A methionine sits in a loop of the target, a DNA methyltransferase from Bacillales, just ahead of a glycine, a cysteine and a proline. The antibody Fv variants ranked here are modelled against this site. The structures are computed, and so is every gain or loss in binding; nothing is measured.

Target sequence: MDEELRESILGALEQVIDPELGIDIVNLGLVYDLDLDDSGKCTVTMTLTAMGCPLAGVIVDQVQTALRDLPEVKETEVNIVWNPPWSKDRLSRYAKIALGIS

Starting design: VH: QVQLVQSGAEVKKPGASVKVSCKASGYTFESYRMHWVRQAPGQGLEWMGRIILVIGVAKYAPRLQDRVTMTRDTSTSTVYMELSSLRSEDTAVYYCARYEDDGQGFAYWGQGTTVTVSS VL: DVVMTQSPLSLPVTLGQPASISCKSSQSLQLNSGTNLLNWFQQRPGQSPRRLIYEASNRASGVPDRFSGSGSGTDFTLKISRVEAEDVGVYYCMQDSTVPYTFGQGTRLEIK

Folding the sequences together gives this model.
């Protein structure tokens, strides 16, 4: 996947807001990997900040919706993974300020 | 084995504050959320809020938002719920409960802490 | 807030007979995936609540198979196929689709 397309996908994923924290999944550092194969299948490997979110399916649906408008993306698969565990070190500076975290 | 052990019963006067503790063991403390639910005598259950333990960010029920604070100490695997400006209607049993992965609800509950508010 | 309404509020049952408890929500609890965010709890006298059912129909680990949940959208049912003496207590439904999470008023199950 070229870098321009990767940036477009990440930009689209900034529309996906974690419903508990009110911050997009990119600034939260939830996106671990992006892959786009020759058929146009995009695989988003991501995590959540903690276990026990009843709305994980809402986030998955929002990821699929956000990528639907990208002509290079024909299908989106979202894989929620717990390893490596998410840590607050993955937060962008913007996200740390928004959450009041040093 | 997951255990949630709460602090002992409290008797308070109106206008005081109470801080209830919930010590977790048997799992990776920061990987989960902790919730608080209370039950007034002879009444149903009321969700009070939850805290995301890895970052210490809490969300409260709107009815209680001005008076409740949830914190944690990761070094002791302990969650705290503090309720200020106590009223007689705050007399209840207070439970901590862990919400499970994949939408599986509250599998583990503390034993409950009775808080009595009386003059 | 999502209002959760249980019926009946009092349920006397003869040992060995079935029991059924209704829970209705003021708005749909169903996600776009089809998952219904509705839970059932049992509270025995003097005890903490115990999880019975999650996501409307999934029986929690360690819960006897005489307990079953069904329903979707706004209408949900808990059934006990054959009531035993240990089933005495109060049963609550709870929605976890919208903050604040809210509970039904409770249904007191008694052996008559």
């Amino acid at each position: 996947m070229d870098e321009e397309l990767r940036e477009s996908i990440l930009g689209a994923l900034e529309q996906v807001i974690d419903p508990e924290l009110g911050i997009d999944i990119v600034n939260l550092g939830l996106v671990y990997d992006l892959d786009l194969d020759d058929s146009g299948k995009c695989t988003v490997t991501m995590t959540l900040t903690a276990m026990g979110c009843p709305l994980a399916g809402v986030i998955v649906d929002q990821v699929q919706t956000a990528l639907r408008d990208l002509p290079e993306v024909k299908e989106t698969e979202v894989n929620i993974v717990w390893n490596p565990p998410w840590s607050k070190d993955r937060l962008s500076r913007y996200a740390k300020i928004a959450l009041g975290i040093s | 084995q997951v255990q949630l052990v709460q602090s002992g019963a409290e008797v308070k006067k109106p206008g005081a504050s109470v801080k209830v503790s919930c010590k977790a063991s048997g799992y990776t403390f920061e990987s989960y959320r902790m919730h608080w639910v209370r039950q007034a005598p002879g009444q149903g259950l009321e969700w009070m809020g939850r805290i995301i333990l890895v970052i210490g960010v809490a969300k409260y029920a709107p009815r209680l938002q001005d008076r409740v604070t949830m914190t944690r100490d990761t070094s002791t695997s302990t969650v705290y719920m503090e309720l200020s400006s106590l009223r007689s209607e705050d007399t209840a049993v207070y439970y901590c409960a862990r919400y499970e992965d994949d939408g599986q609800g509250f599998a583990y509950w503390g034993q409950g802490t009775t808080v009595t508010v009386s003059s | 807030d999502v209002v959760m309404t249980q019926s009946p509020l009092s349920l006397p049952v003869t040992l060995g007979q079935p029991a059924s408890i209704s829970c209705k929500s003021s708005q749909s609890l169903q996600l776009n995936s089809g998952t219904n965010l509705l839970n059932w709890f049992q509270q025995r006298p003097g005890q903490s609540p115990r999880r019975l059912i999650y996501e409307a129909s999934n029986r929690a680990s360690g819960v006897p198979d005489r307990f079953s949940g069904s329903g979707s959208g706004t209408d949900f049912t808990l059934k006990i196929s054959r009531v035993e003496a240990e089933d005495v207590g109060v049963y609550y439904c709870m929605q976890d689709s919208t903050v604040p999470y809210t509970f039904g008023q409770g249904t007191r199950l008694e052996i008559k």

Numbering runs sequentially along each chain, not by an antibody scheme. Antibody residues are marked heavy or light, and unmarked residues belong to the target. Each step edits the baseline, the best design so far, and is compared with it.

Step 1, heavy S31M+V57L+Y99G, ranks lower. In the baseline, heavy Ser31 makes a backbone hydrogen bond with Met51, heavy Val57 rests on Leu21, and heavy Tyr99 covers Gly52 and Pro54. Losing the ring is a plausible cost, but the variant has no reliable pose and no edit is isolated.

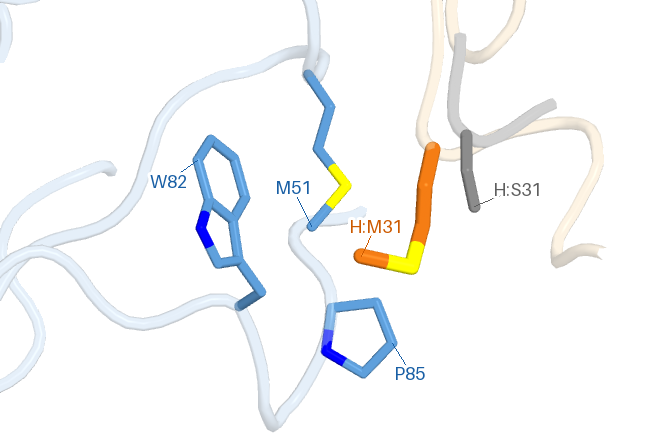
Heavy S31M beside Met51, Trp82 and Pro85, with the old side chain gray, the new one orange and target residues blue. In every panel, a dashed line is a polar contact in that particular model; the description keeps to bonds found in a majority of the models.

In step 2, heavy S31G+Y32H+Y99F is predicted to impair binding. All three positions meet the methionine loop, with heavy Tyr32 lying against Met51 itself. The new contacts are uncertain, so the cost could lie in a looser CDR-H1, a smaller ring or a missing hydroxyl.

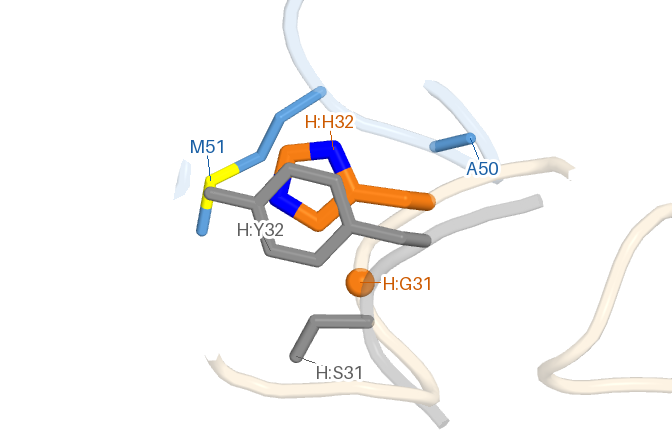
Heavy S31G+Y32H with target Ala50 and Met51.

Step 3 is light L31G, and its predicted effect is negative. Light Leu31, in CDR-L1, only grazes Pro54 and Val58, so its contacts explain little. Glycine may make the loop too flexible.

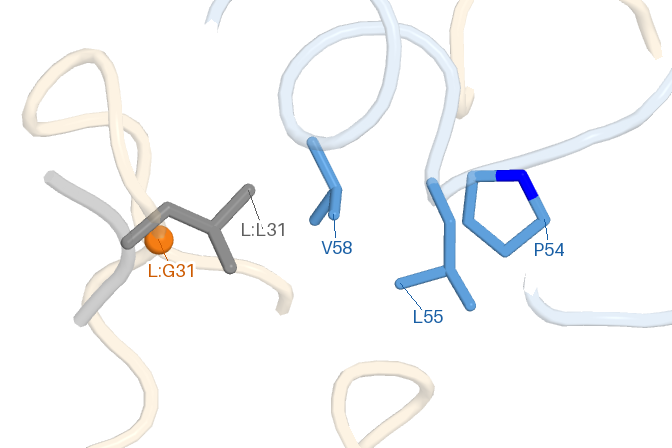
Light L31G near target Pro54, Leu55 and Val58.

Heavy V57T, step 4, ranks far lower. Threonine keeps the shape of this CDR-H2 valine but trades a methyl for a hydroxyl. Although the variant cannot be placed with confidence, a polar group probably suits the greasy Leu21 poorly.

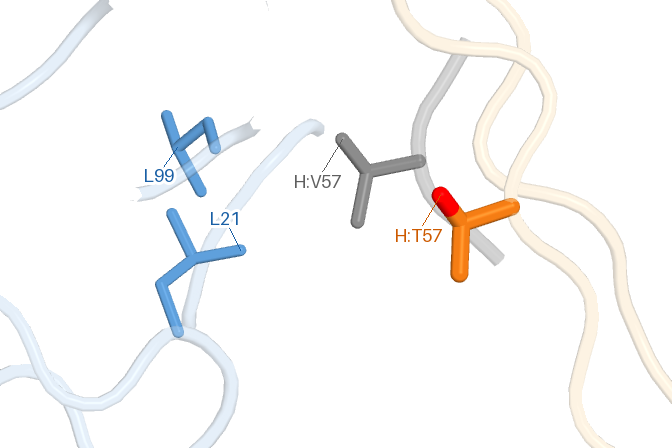
Heavy V57T with target Leu21 and Leu99.

For step 5, heavy Y32W+I55D+Y99L, the predicted effect is strongly negative. Heavy Ile55 sits among Leu21, Trp86 and Ile101, where a carboxylate would be expensive to bury. Both tyrosines on the methionine loop also change, and no dependable structure shows which edit matters most.

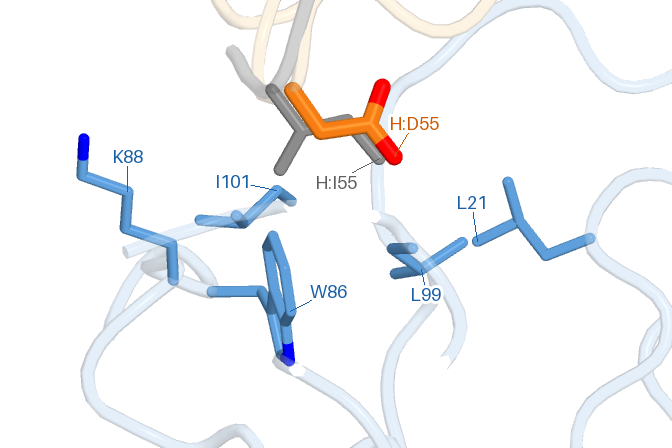
Heavy I55D, laid onto the baseline's pose, among target Leu21, Trp86, Lys88, Leu99 and Ile101.

Light L37Y ranks lower in step 6. The leucine leans on Pro54 from CDR-L1, and the larger tyrosine may not fit there, though its placement is unresolved.

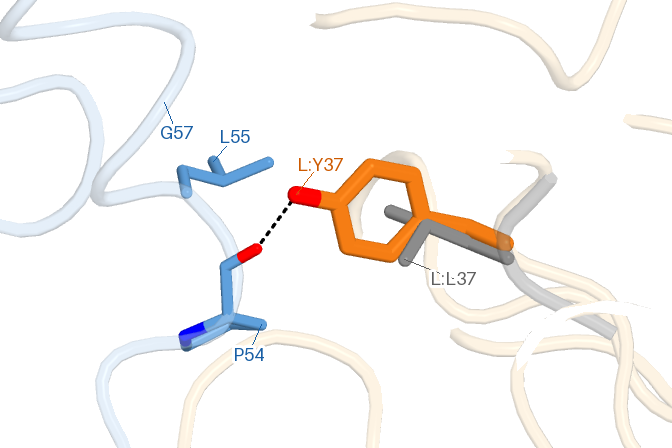
Light L37Y beside target Pro54, Leu55 and Gly57.

Step 7, heavy R33D+I55L+V57I, is predicted to improve binding greatly, and all three edits enter the baseline. Heavy Arg33 forms a salt bridge with Glu20 and hydrogen bonds to the backbone of Met51 and Gly52, whereas its aspartate replacement merely brushes Ala50. Heavy Leu55 keeps Leu21 and Trp86, while heavy Ile57 meets Leu99 and Ile101 in place of Leu21.

Elsewhere, heavy Asp102 gains a backbone hydrogen bond with Met51, heavy Arg50 settles against Glu20, and light Leu31 reaches Gly57. Heavy Asp101 lets go of Met51, and light Leu37 of Pro54. The interface appears to resettle in a way that outweighs the arginine's lost bonds, but no single edit can take the credit.

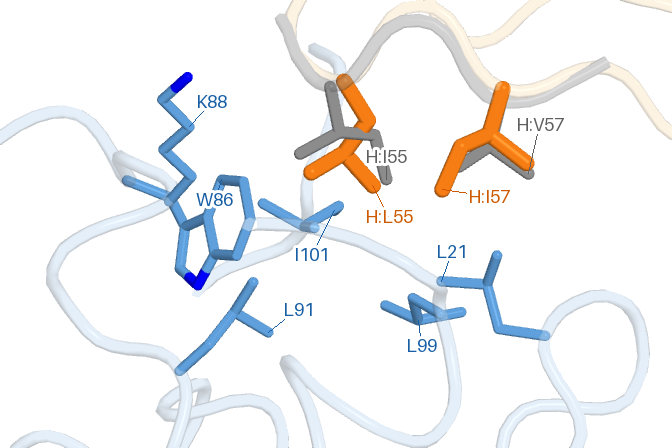
Heavy I55L+V57I among target Leu21, Trp86, Leu99 and Ile101.

With heavy Y99A+E100Q+G103E, step 8 ranks far lower. In CDR-H3, alanine removes the ring over Gly52 and Pro54, and glutamate adds bulk where heavy Gly103 skims the stretch from Met51 to Pro54. Heavy Glu100 has only a glancing contact with Gly52. Lost packing or crowding could be responsible; the new geometry is unclear.

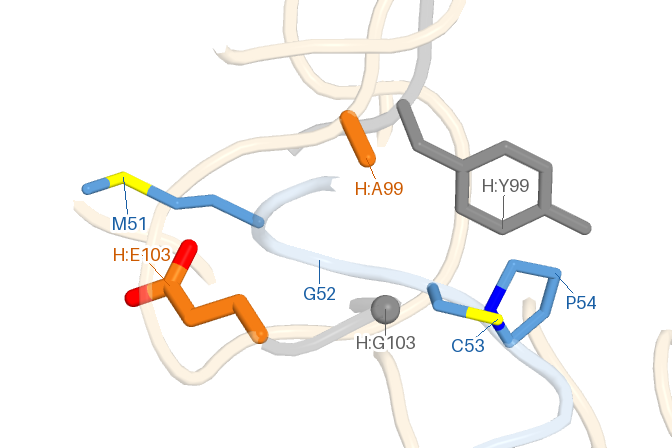
Heavy Y99A+G103E along target Met51, Gly52, Cys53 and Pro54.

Heavy Y99N alone, step 9, is predicted to impair binding severely. Asparagine still touches Gly52 and even hydrogen-bonds to its backbone, but the Pro54 contact disappears, as does the bond between heavy Asp102 and Met51. A new hydrogen bond seems a poor exchange for an aromatic ring against proline.

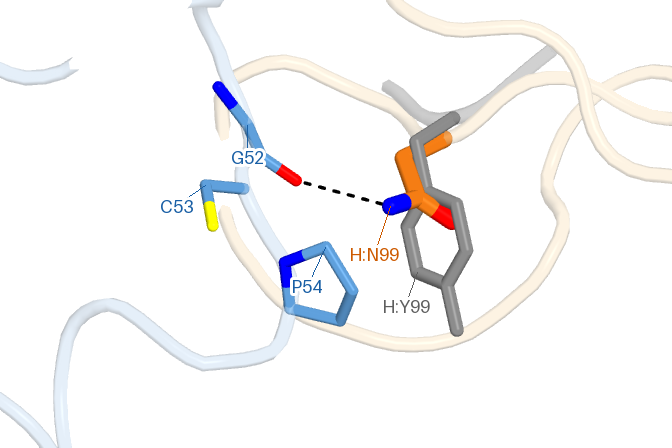
Heavy Y99N with target Gly52, Cys53 and Pro54.

Step 10, heavy R50S, has a strongly negative predicted effect. Heavy Arg50 lies along Glu20 and pairs with its charge. Serine is short and neutral, so loss of the salt bridge is the likely cause, although the variant's pose is uncertain.

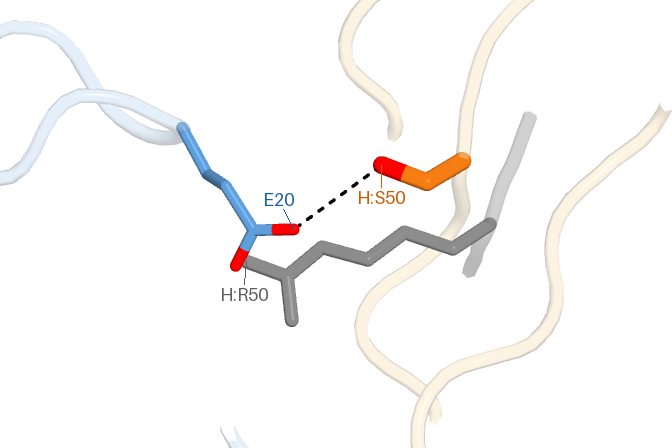
Heavy R50S and target Glu20.

Heavy I52F ranks higher in step 11 and is carried forward. Isoleucine contacts Leu21, while the broader phenylalanine spans both Glu20 and Leu21. Heavy His35 also meets Pro54, light Tyr101 meets Leu55, and light Asn32 hydrogen-bonds to Thr65. This wider coverage apparently offsets the loss of heavy Asp102's bond to Met51 and light Asp96's packing against Pro54.

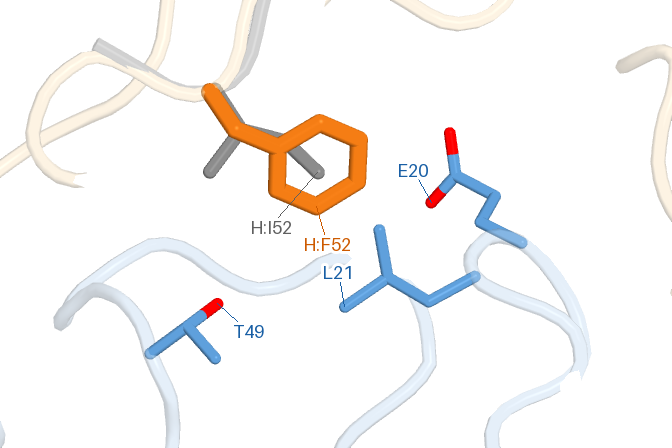
Heavy I52F beside target Glu20, Leu21 and Thr49.

Step 12 combines heavy L55E with light T98Y+V99A and ranks far lower. In this baseline, heavy Leu55 nestles against Leu21, Trp86 and Ile101, light Val99 rests on Glu20, and light Thr98 hardly reaches Leu55. No trustworthy pose emerges. As in step 5, an acid in the hydrophobic patch is a suspect, but the light edits may contribute.

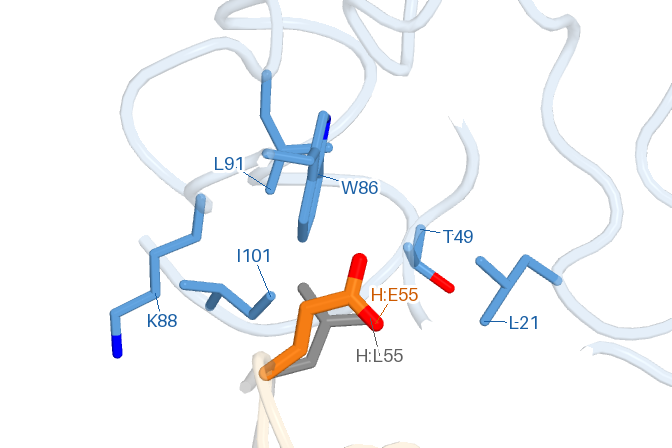
Heavy L55E, laid onto the baseline's pose, near target Leu21, Trp86, Lys88 and Ile101.

The predicted effect of step 13, heavy L55V, is strongly negative. Valine keeps Trp86 and Ile101 but loses Leu21. Being nonpolar thus seems insufficient here: the side chain probably needs the length to bridge the patch.

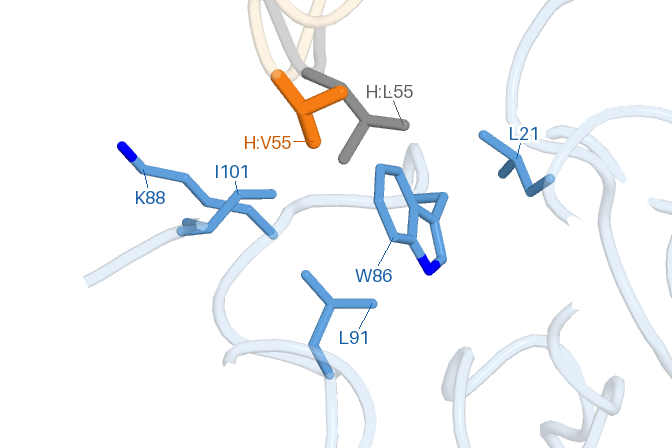
Heavy L55V among target Leu21, Trp86, Leu91 and Ile101.

In step 14, light D96V is predicted to improve binding and joins the baseline. This CDR-L3 aspartate sits at the fringe of Pro54 and Leu55, whereas valine presses against Pro54. A nonpolar neighbour likely suits the proline ring better than a charge, even though light Asn32 loses its bond to Thr65.

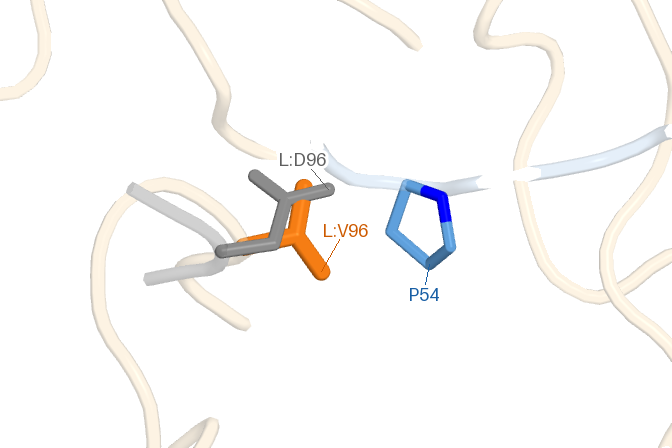
Light D96V next to target Pro54.

Step 15, heavy I57V+Y99D with light N32S, ranks far lower. Heavy Val57 holds Ile101 but not Leu99, and light Ser32 keeps the hydrogen bonds to Asp61 without the asparagine's packing. Heavy Asp99 still meets Gly52 and Pro54, now with a charge in place of a ring. Heavy Tyr32 also leaves Gly52, and heavy His35 leaves Pro54, so the cost may be shared.

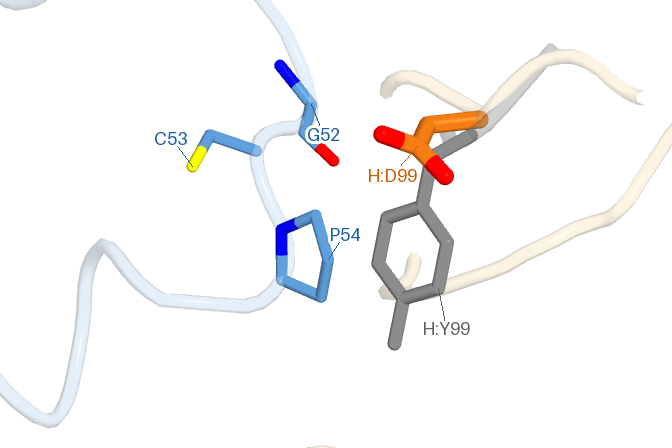
Heavy Y99D with target Gly52, Cys53 and Pro54.

Heavy Y32T+E100T+D101F, step 16, is predicted to impair binding greatly. Heavy Tyr32 and heavy Asp101 both lie against Met51 in the baseline, and heavy Glu100 just reaches Gly52. Shrinking one of the methionine's neighbours while enlarging another may spoil its seat, but the model is too uncertain to show this.

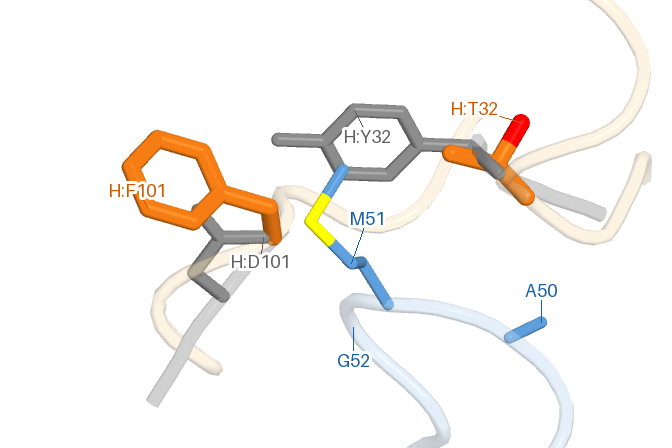
Heavy Y32T+D101F around target Ala50, Met51 and Gly52.

The best design overall comes from step 14. It carries heavy R33D+I52F+I55L+V57I and light D96V, ranks far higher than the start, and has a confidently predicted interface.

Final design: VH: QVQLVQSGAEVKKPGASVKVSCKASGYTFESYDMHWVRQAPGQGLEWMGRIFLVLGIAKYAPRLQDRVTMTRDTSTSTVYMELSSLRSEDTAVYYCARYEDDGQGFAYWGQGTTVTVSS VL: DVVMTQSPLSLPVTLGQPASISCKSSQSLQLNSGTNLLNWFQQRPGQSPRRLIYEASNRASGVPDRFSGSGSGTDFTLKISRVEAEDVGVYYCMQVSTVPYTFGQGTRLEIK

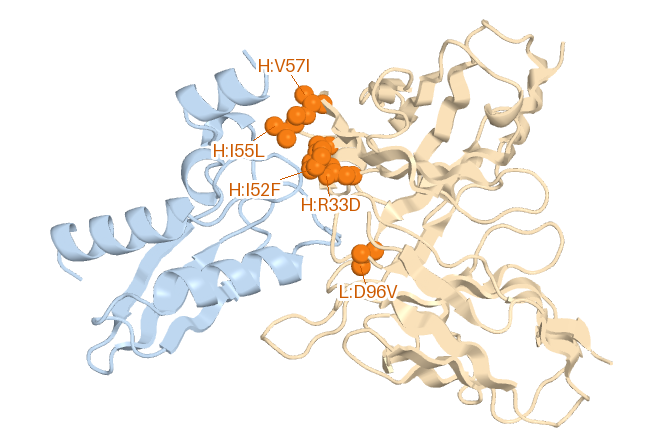
The whole final complex, with the target pale blue, the antibody pale orange and side chains that differ from the start as orange spheres.

The predictions favor a hydrophobic CDR-H2 over Leu21, Trp86, Leu99 and Ile101, with phenylalanine at heavy 52, a side chain of leucine's reach at heavy 55, and a nonpolar one such as isoleucine at heavy 57. Beside this patch, they favor pairing Glu20 with heavy Arg50, supported by a hydrogen bond from light Tyr101. On the methionine loop, the preferred arrangement puts heavy Tyr99 over Gly52 and Pro54, valine at light 96 against the proline, and heavy Tyr32 and heavy Asp101 around Met51. Light Leu31 and light Asn32 extend the modelled interface onto the helix bearing Asp61.

Single edits argue against shortening heavy 50, 55 or 99, a hydroxyl at heavy 57, glycine at light 31 and tyrosine at light 37. Acids at heavy 55 or 99 also look unfavorable, though they appear only alongside other edits.